# Editing a nanobody against a bacterial stress responsive A/B barrel domain protein

The nanobody covered a largely helical surface of its target, a bacterial stress responsive A/B barrel domain protein. This surface ran from an acidic patch, across mixed charged and nonpolar side chains, into a proline-containing loop. All structures and binding effects were computed rather than measured, and may be mistaken.

Target: MVNHIVLLKVRANVRPEVVEGLFGELEALRDKIPGITSFTGGPYSGPEGINKGFTHGFIMRFSDAGARDVYMDHPEHEVVKVRLREVLEAGPESLVAFDFEG

Starting nanobody: QVQLVESGGGLVQPGRSLRLSCAASGYDIGDDRNAWYRQAPGKQRELVASISTTGKIKYADSVKGRFTISRDNGKNTVYLQMNSLKPEDTAVYYCNVFFWDYWGQGTQVTVSS

Folding the sequences together gives this model.
């Protein structure tokens, strides 16, 4: 199992339903891309406030590293990825990806 | 701030080689699909070669077998090795990252006798 964790800095003026819709599109990739075993995501809700400006996050899990690599290059994922970029704060610091096995 | 800087262009005779470099700063080059594009005078910009985050490589038919894209994550640099250069390879060459849509300033390659 590979865990693909993504944290996002979504612009303050973006309405919550826009991000919910994008996460729904990411989850729907399970029907289009083989090897995605689970998806969960949502807004930051922690009590500590140490989110470092990241407002949202998701976890996508894969059966193995090969499945994760297929996802990374998949056209359906790239379409959603471009739409996701459009709601983020400018620059590469608005997205962090962290992958680990387990 | 993110910056992509191309280098290695120049004037060369047909049949010779050049190596282009695209050095990135403020950004990890391995986190995105990287590409080389070129634009000849009066032509539309066209894809030359790309390398994905997982290392999958694609070439334009016109350069296949002559050009090689590579990436060195330790140097944060993407390369384009151009062998057996032809006059029709004359163009400004640009490097690009796909997701964030950053572009370099371009480097001129001129192949002429």
């Amino acid at each position: 199992m590979v865990n693909h964790i993504v944290l996002l800095k979504v612009r303050a003026n973006v309405r919550p339903e826009v991000v919910e819709g994008l996460f729904g599109e990411l989850e729907a990739l399970r029907d289009k891309i083989p090897g995605i075993t689970s998806f969960t995501g949502g807004p930051y809700s922690g009590p500590e406030g140490i989110n470092k400006g990241f407002t949202h996050g998701f976890i996508m899990r894969f059966s193995d590293a090969g499945a994760r690599d297929v996802y990374m290059d998949h056209p359906e994922h790239e379409v959603v990825k471009v739409r996701l970029r459009e709601v983020l704060e400018a620059g590469p610091e608005s997205l962090v990806a962290f992958d680990f096995e387990g | 701030q993110v910056q992509l800087v191309e280098s290695g262009g120049g004037l060369v005779q047909p049949g010779r080689s050049l190596r282009l470099s695209c050095a990135a700063s403020g950004y990890d080059i391995g986190d995105d699909r990287n590409a080389w594009y070129r634009q000849a005078p009066g032509k539309q910009r066209e894809l030359v070669a790309s390398i994905s985050t997982t290392g999958k490589i694609k070439y334009a038919d016109s350069v296949k077998g002559r050009f090689t894209i590579s990436r060195d994550n330790g140097k944060n640099t993407v390369y384009l090795q151009m062998n057996s250069l032809k006059p029709e390879d004359t163009a400004v060459y640009y490097c690009n990252v796909f997701f964030w849509d950053y572009w370099g300033q371009g480097t001129q390659v001129t192949v002429s006798s």

Numbering was sequential along each chain, without an antibody scheme. Each design was compared with the parent sequence, the best up to that point. Residues belong to the nanobody unless marked as the target's.

## Ser52→Asn, Thr54→Asn, Phe99→Leu, Tyr102→Val

Together, these edits sharply decreased predicted affinity. In the parent, Ser52 and Thr54 of CDR2 hydrogen-bonded to target Asp73, while Phe99 of CDR3 lay against target Lys81, Arg85, Leu88 and Leu95. The variant could not be placed reliably, leaving the cause open.

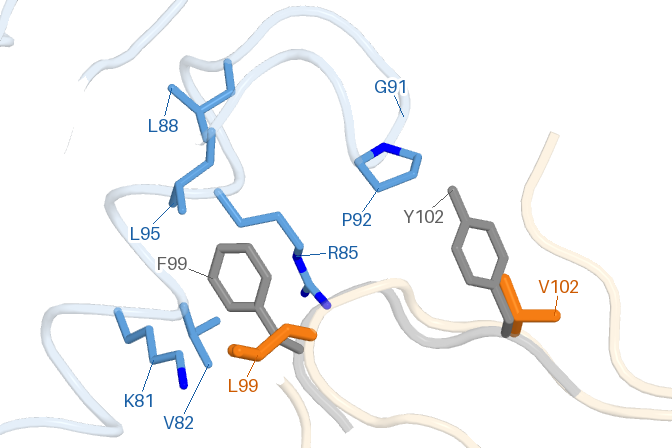
Phe99→Leu and Tyr102→Val on the parent's pose near target Arg85, Leu88 and Pro92, with old side chains gray, new ones orange and target residues blue. Each close-up shows one of several predicted models, with close polar atoms joined by dashes; the description keeps to bonds found in a majority of the models.

## Ser52→Leu, Phe99→Pro, Trp100→Leu

This design was predicted to bind far more weakly, and its position was uncertain. Trp100 had covered target Arg85, Gly91, Pro92 and Leu95. Proline lacks an amide hydrogen and may have disrupted the backbone hydrogen bond between position 99 and target Arg85.

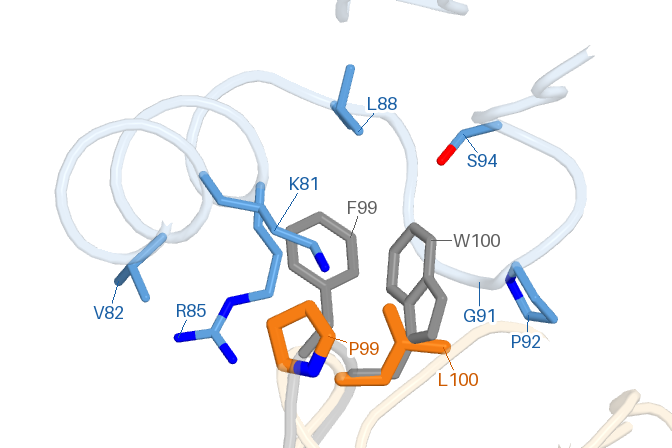
Phe99→Pro and Trp100→Leu on the parent's pose, beside target Arg85, Leu88 and Pro92.

## Trp100→Tyr, Asp101→Ser

The pair was predicted to be very harmful, leaving no dependable binding mode. Asp101 had only grazed target Arg85, so the broader contact of Trp100 was the likelier loss, although opposite charges can attract without close packing.

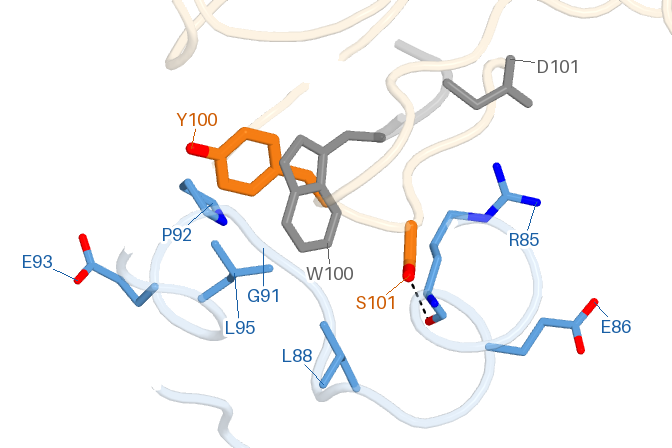
Trp100→Tyr and Asp101→Ser near target Arg85, Gly91 and Pro92.

## Thr53→Arg, Phe98→Thr, Phe99→Glu, Trp100→Thr

Predicted affinity decreased steeply with these edits, and no clear complex emerged. Phe98 had rested on target Glu78 and Val82. Replacing three consecutive aromatics with polar residues probably removed much of the nonpolar surface that CDR3 buried.

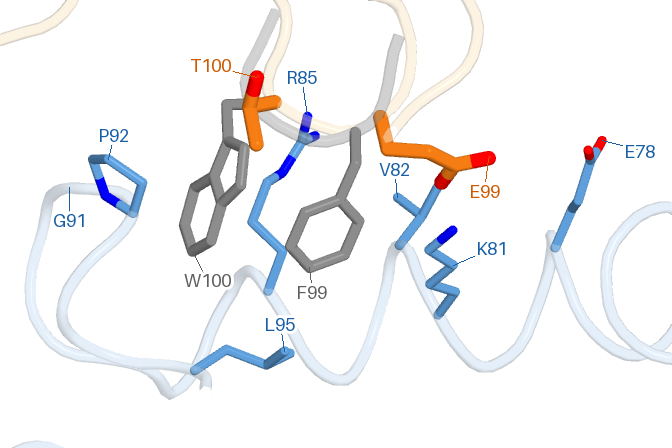
Phe99→Glu and Trp100→Thr on the parent's pose, near target Lys81, Arg85 and Pro92.

## Ser52→Gly, Phe98→Ser, Phe99→Leu, Tyr102→Trp

Much weaker binding was predicted for this combination, whose orientation was unresolved. Serine could hardly cover target Val82 as Phe98 had, but that edit was not isolated.

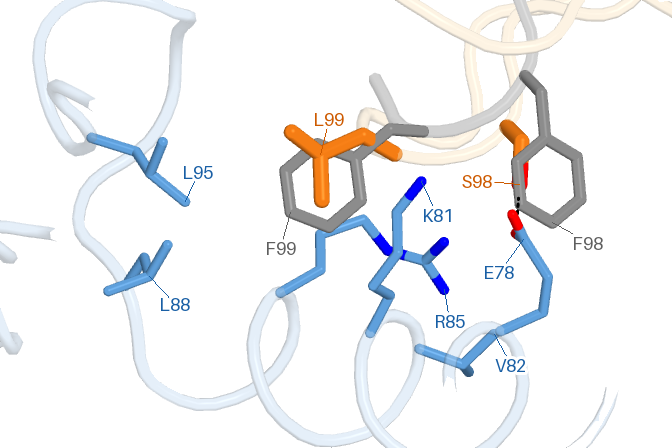
Phe98→Ser and Phe99→Leu beside target Glu78, Val82 and Arg85.

## Tyr27→Ser, Ser52→Asn, Thr54→Pro, Phe98→Leu

These edits were predicted to be strongly harmful and gave no trustworthy placement. They altered contacts in all three loops, including the packing of CDR1's Tyr27 on target Pro92, so no single loss could be blamed.

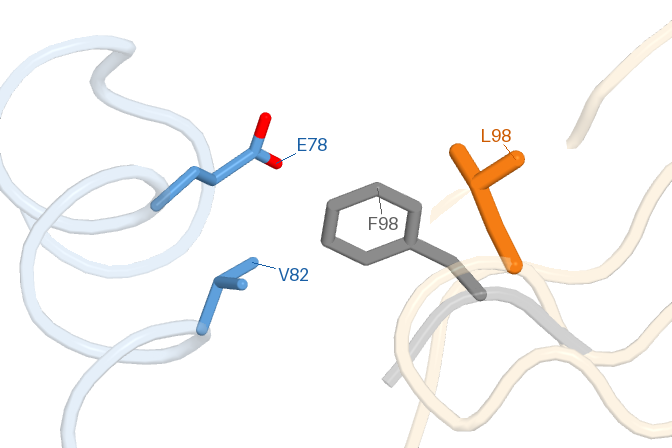
Phe98→Leu on the parent's pose, next to target Glu78 and Val82.

## Ser52→Gly, Thr54→Ala

Predicted affinity increased with this pair. Both hydroxyls that had bonded to target Asp73 were gone, and Gly52 scarcely reached it. Instead, Thr53, Ala54 and Gly55 made backbone hydrogen bonds to that aspartate. Ala54 retained packing on target Asp69, and Arg33 added packing to its salt bridge with target Glu78.

The smaller side chains plausibly let the loop settle around the carboxylate, which readily accepts bonds from backbone amides. This design became the parent sequence.

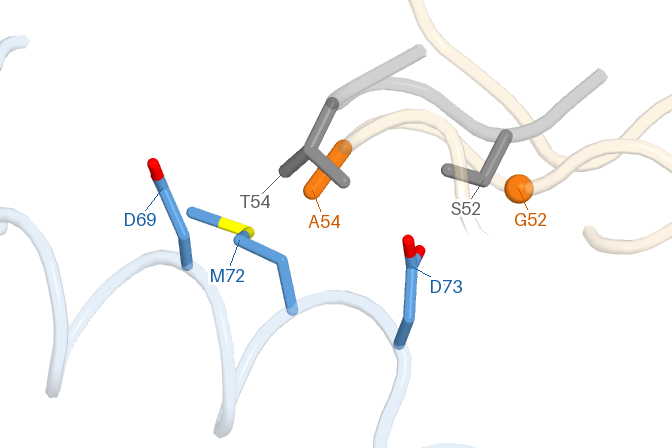
Ser52→Gly and Thr54→Ala beside target Asp69, Met72 and Asp73.

## Asp32→Ile, Ala54→Gln, Trp100→Tyr, Asp101→Asn

The design was predicted to bind much more weakly and could not be positioned with confidence. It enlarged Ala54, shrank the Trp100 ring and removed acids lying near target Lys81 and Arg85, any of which might have mattered.

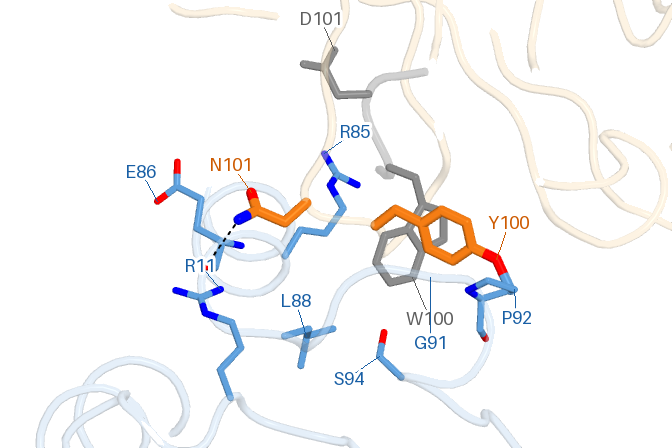
Trp100→Tyr and Asp101→Asn near target Arg85, Leu88 and Pro92.

## Tyr27→Lys, Ala54→Gly, Phe99→Thr

A large decrease in predicted affinity followed these edits, with no reliable geometry. Threonine is short and partly polar, and may have covered the hydrocarbon stems of target Lys81 and Arg85 poorly. Lys27 also removed the ring against target Pro92.

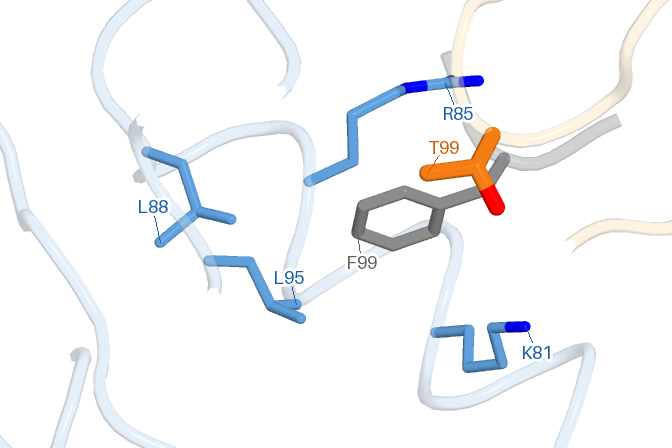
Phe99→Thr on the parent's pose, among target Lys81, Arg85, Leu88 and Leu95.

## Gly52→Ser, Phe99→Tyr, Tyr102→Leu

This set was predicted to be highly harmful, and its pose was doubtful. Ser52 had been accommodated in the starting nanobody, and Tyr102 only brushed the target. Tyr99 may have pushed a hydroxyl toward target Leu88 and Leu95.

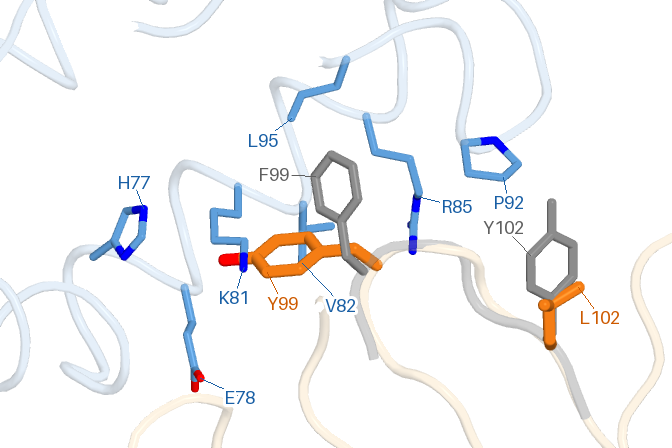
Phe99→Tyr and Tyr102→Leu on the parent's pose, near target Lys81, Arg85 and Pro92.

## Gly26→Leu, Arg33→Phe, Trp100→Tyr, Asp101→Thr

Predicted affinity decreased greatly for this design, which lacked a convincing fit. Phenylalanine could not reproduce the salt bridge from Arg33 to target Glu78, and the Trp100 contact was altered at the same time.

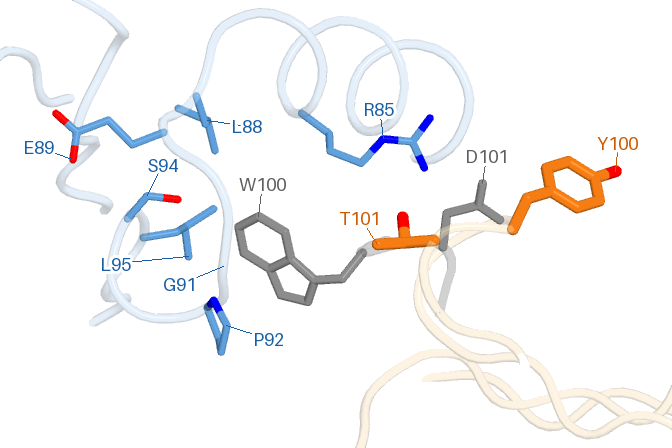
Trp100→Tyr and Asp101→Thr on the parent's pose, beside target Arg85, Gly91 and Pro92.

## Asp32→Asn, Phe98→Leu, Asp101→Ala

With these edits, the nanobody was predicted to bind far more weakly, in no well-defined orientation. Leucine may have replaced the flat Phe98 ring poorly, or losing two acids may have reduced attraction to target Lys81 and Arg85.

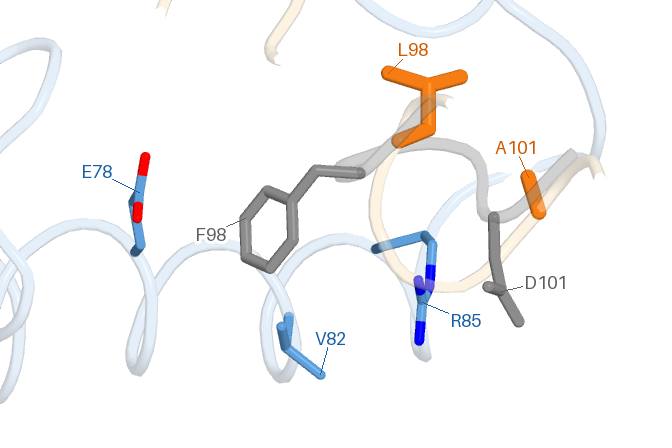
Phe98→Leu and Asp101→Ala on the parent's pose, near target Glu78, Val82 and Arg85.

## Tyr27→Val, Phe98→Asn, Trp100→Tyr

The combination was predicted to be severely harmful, and its interface remained undetermined. Each edit shrank an aromatic that had packed on the target, suggesting reduced coverage of target Val82 and Pro92.

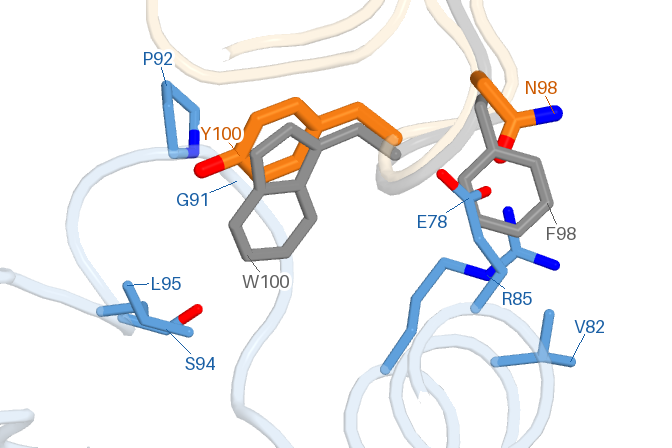
Phe98→Asn and Trp100→Tyr near target Val82, Arg85 and Pro92.

## Ala54→Lys, Gly55→Glu, Phe98→Tyr

Predicted affinity decreased with these edits. The backbone bonds to target Asp73 survived, and Tyr98 kept the contacts of Phe98. Lys54 gained a salt bridge with target Asp69 and packing on target Met72, but approached the like-charged target Arg68. Meanwhile, Phe99 lost contact with target Leu88. Repulsion, or a new acid beside an acidic patch, may have outweighed the gains.

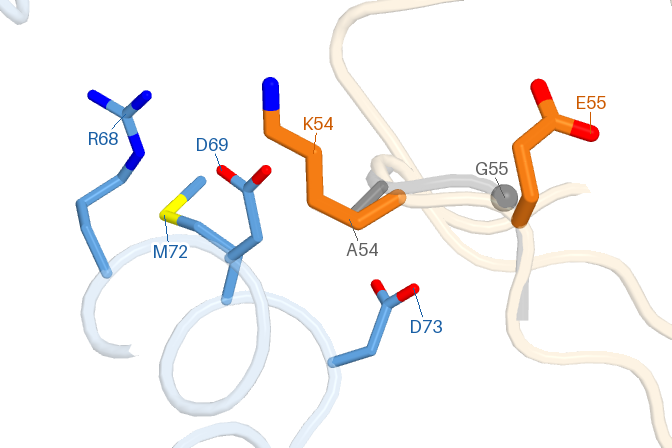
Ala54→Lys and Gly55→Glu beside target Arg68, Asp69, Met72 and Asp73.

## Tyr27→Lys, Arg33→Lys, Asp101→Leu

This design was predicted to bind much more weakly, without a credible pose. Lys33 preserved the positive charge but lacked arginine's reach and forked end, which may have suited target Glu78. The loss of Tyr27 or Asp101 could also have contributed.

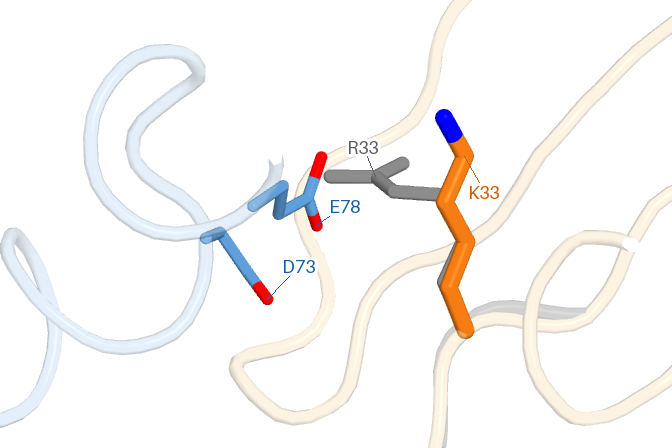
Arg33→Lys on the parent's pose, near target Asp73 and Glu78.

## Phe99→Trp, Trp100→Tyr, Tyr102→Glu

These edits greatly decreased predicted affinity and left the placement unclear. Positions 99 and 100 both stayed aromatic, which suggested that shape mattered beyond ring character, although the added charge at 102 confounded the comparison.

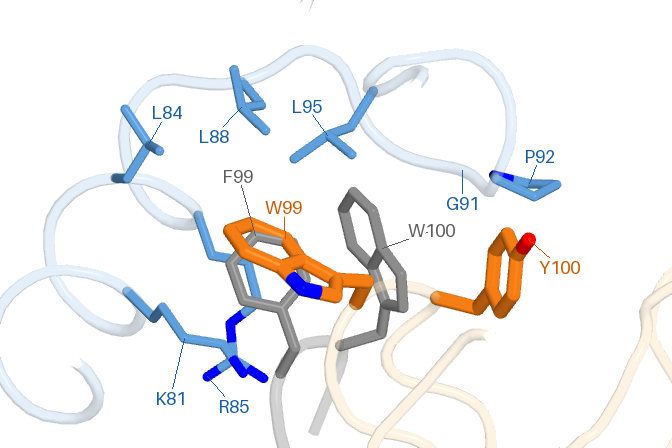
Phe99→Trp and Trp100→Tyr among target Lys81, Arg85, Leu88 and Pro92.

## Thr53→Val, Ile57→Leu, Phe99→Leu

Together, these edits were predicted to be helpful. Val53 kept the backbone bond to target Asp73, and position 57 made no lasting contact before or after. Leu99 retained packing on target Lys81 and Arg85 and the backbone bond to the latter, but lost target Leu88 and Leu95. Arg33 also lost its packing on target Glu78.

The contacts did not explain the gain. Leucine was evidently acceptable at 99 here, suggesting that the earlier Leu99 designs had suffered from their accompanying edits. This design became the parent sequence.

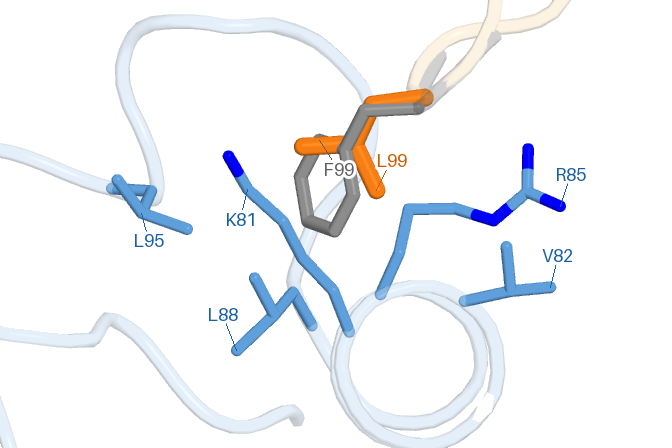
Phe99→Leu beside target Lys81, Arg85, Leu88 and Leu95.

## Asp28→Thr, Ile29→Leu, Gly30→Ser, Lys56→Ser

The resulting design was predicted to bind more tightly. Ser56 kept the packing and backbone bond that Lys56 had made with target Asp73, and added a side-chain hydrogen bond. Its short hydroxyl arm plausibly suited the nearby carboxylate. The CDR1 positions made no steady target contact in either form, though indirect effects were possible. All four edits were kept.

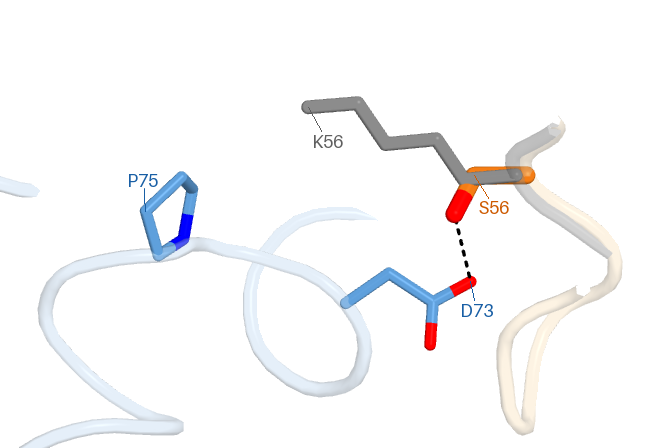
Lys56→Ser next to target Asp73 and Pro75.

## The final design and the target's preferences

This last design was the best overall. It was predicted to bind far more tightly than the starting nanobody, with a moderately confident interface.

Final nanobody: QVQLVESGGGLVQPGRSLRLSCAASGYTLSDDRNAWYRQAPGKQRELVASIGVAGSLKYADSVKGRFTISRDNGKNTVYLQMNSLKPEDTAVYYCNVFLWDYWGQGTQVTVSS

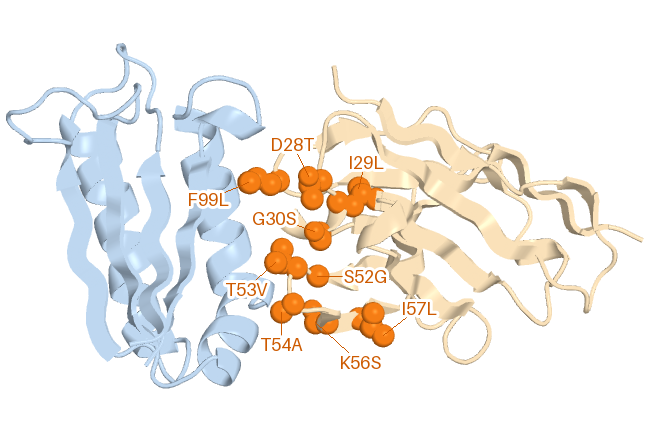
The final complex, with the target pale blue, the nanobody pale orange and side chains differing from the start as orange spheres.

The predictions favored a CDR2 that engaged target Asp73 through backbone bonds at positions 53–56, with small residues at 52, 54 and 55 and a serine hydroxyl at 56. They also favored keeping Arg33 paired with target Glu78 and Tyr27 against target Pro92. In CDR3, the preferred pattern was Phe98 on target Glu78 and Val82, leucine or phenylalanine at 99 on target Lys81 and Arg85, and Trp100 spanning target Arg85, Leu88, Gly91 and Pro92.

Because edits always came in groups, no single residue was shown to be essential. The predictions nevertheless argued against replacing Tyr27, Arg33, Phe98 or Trp100, against polar residues, proline or larger rings at 99, and against long charged side chains at 54 and 55.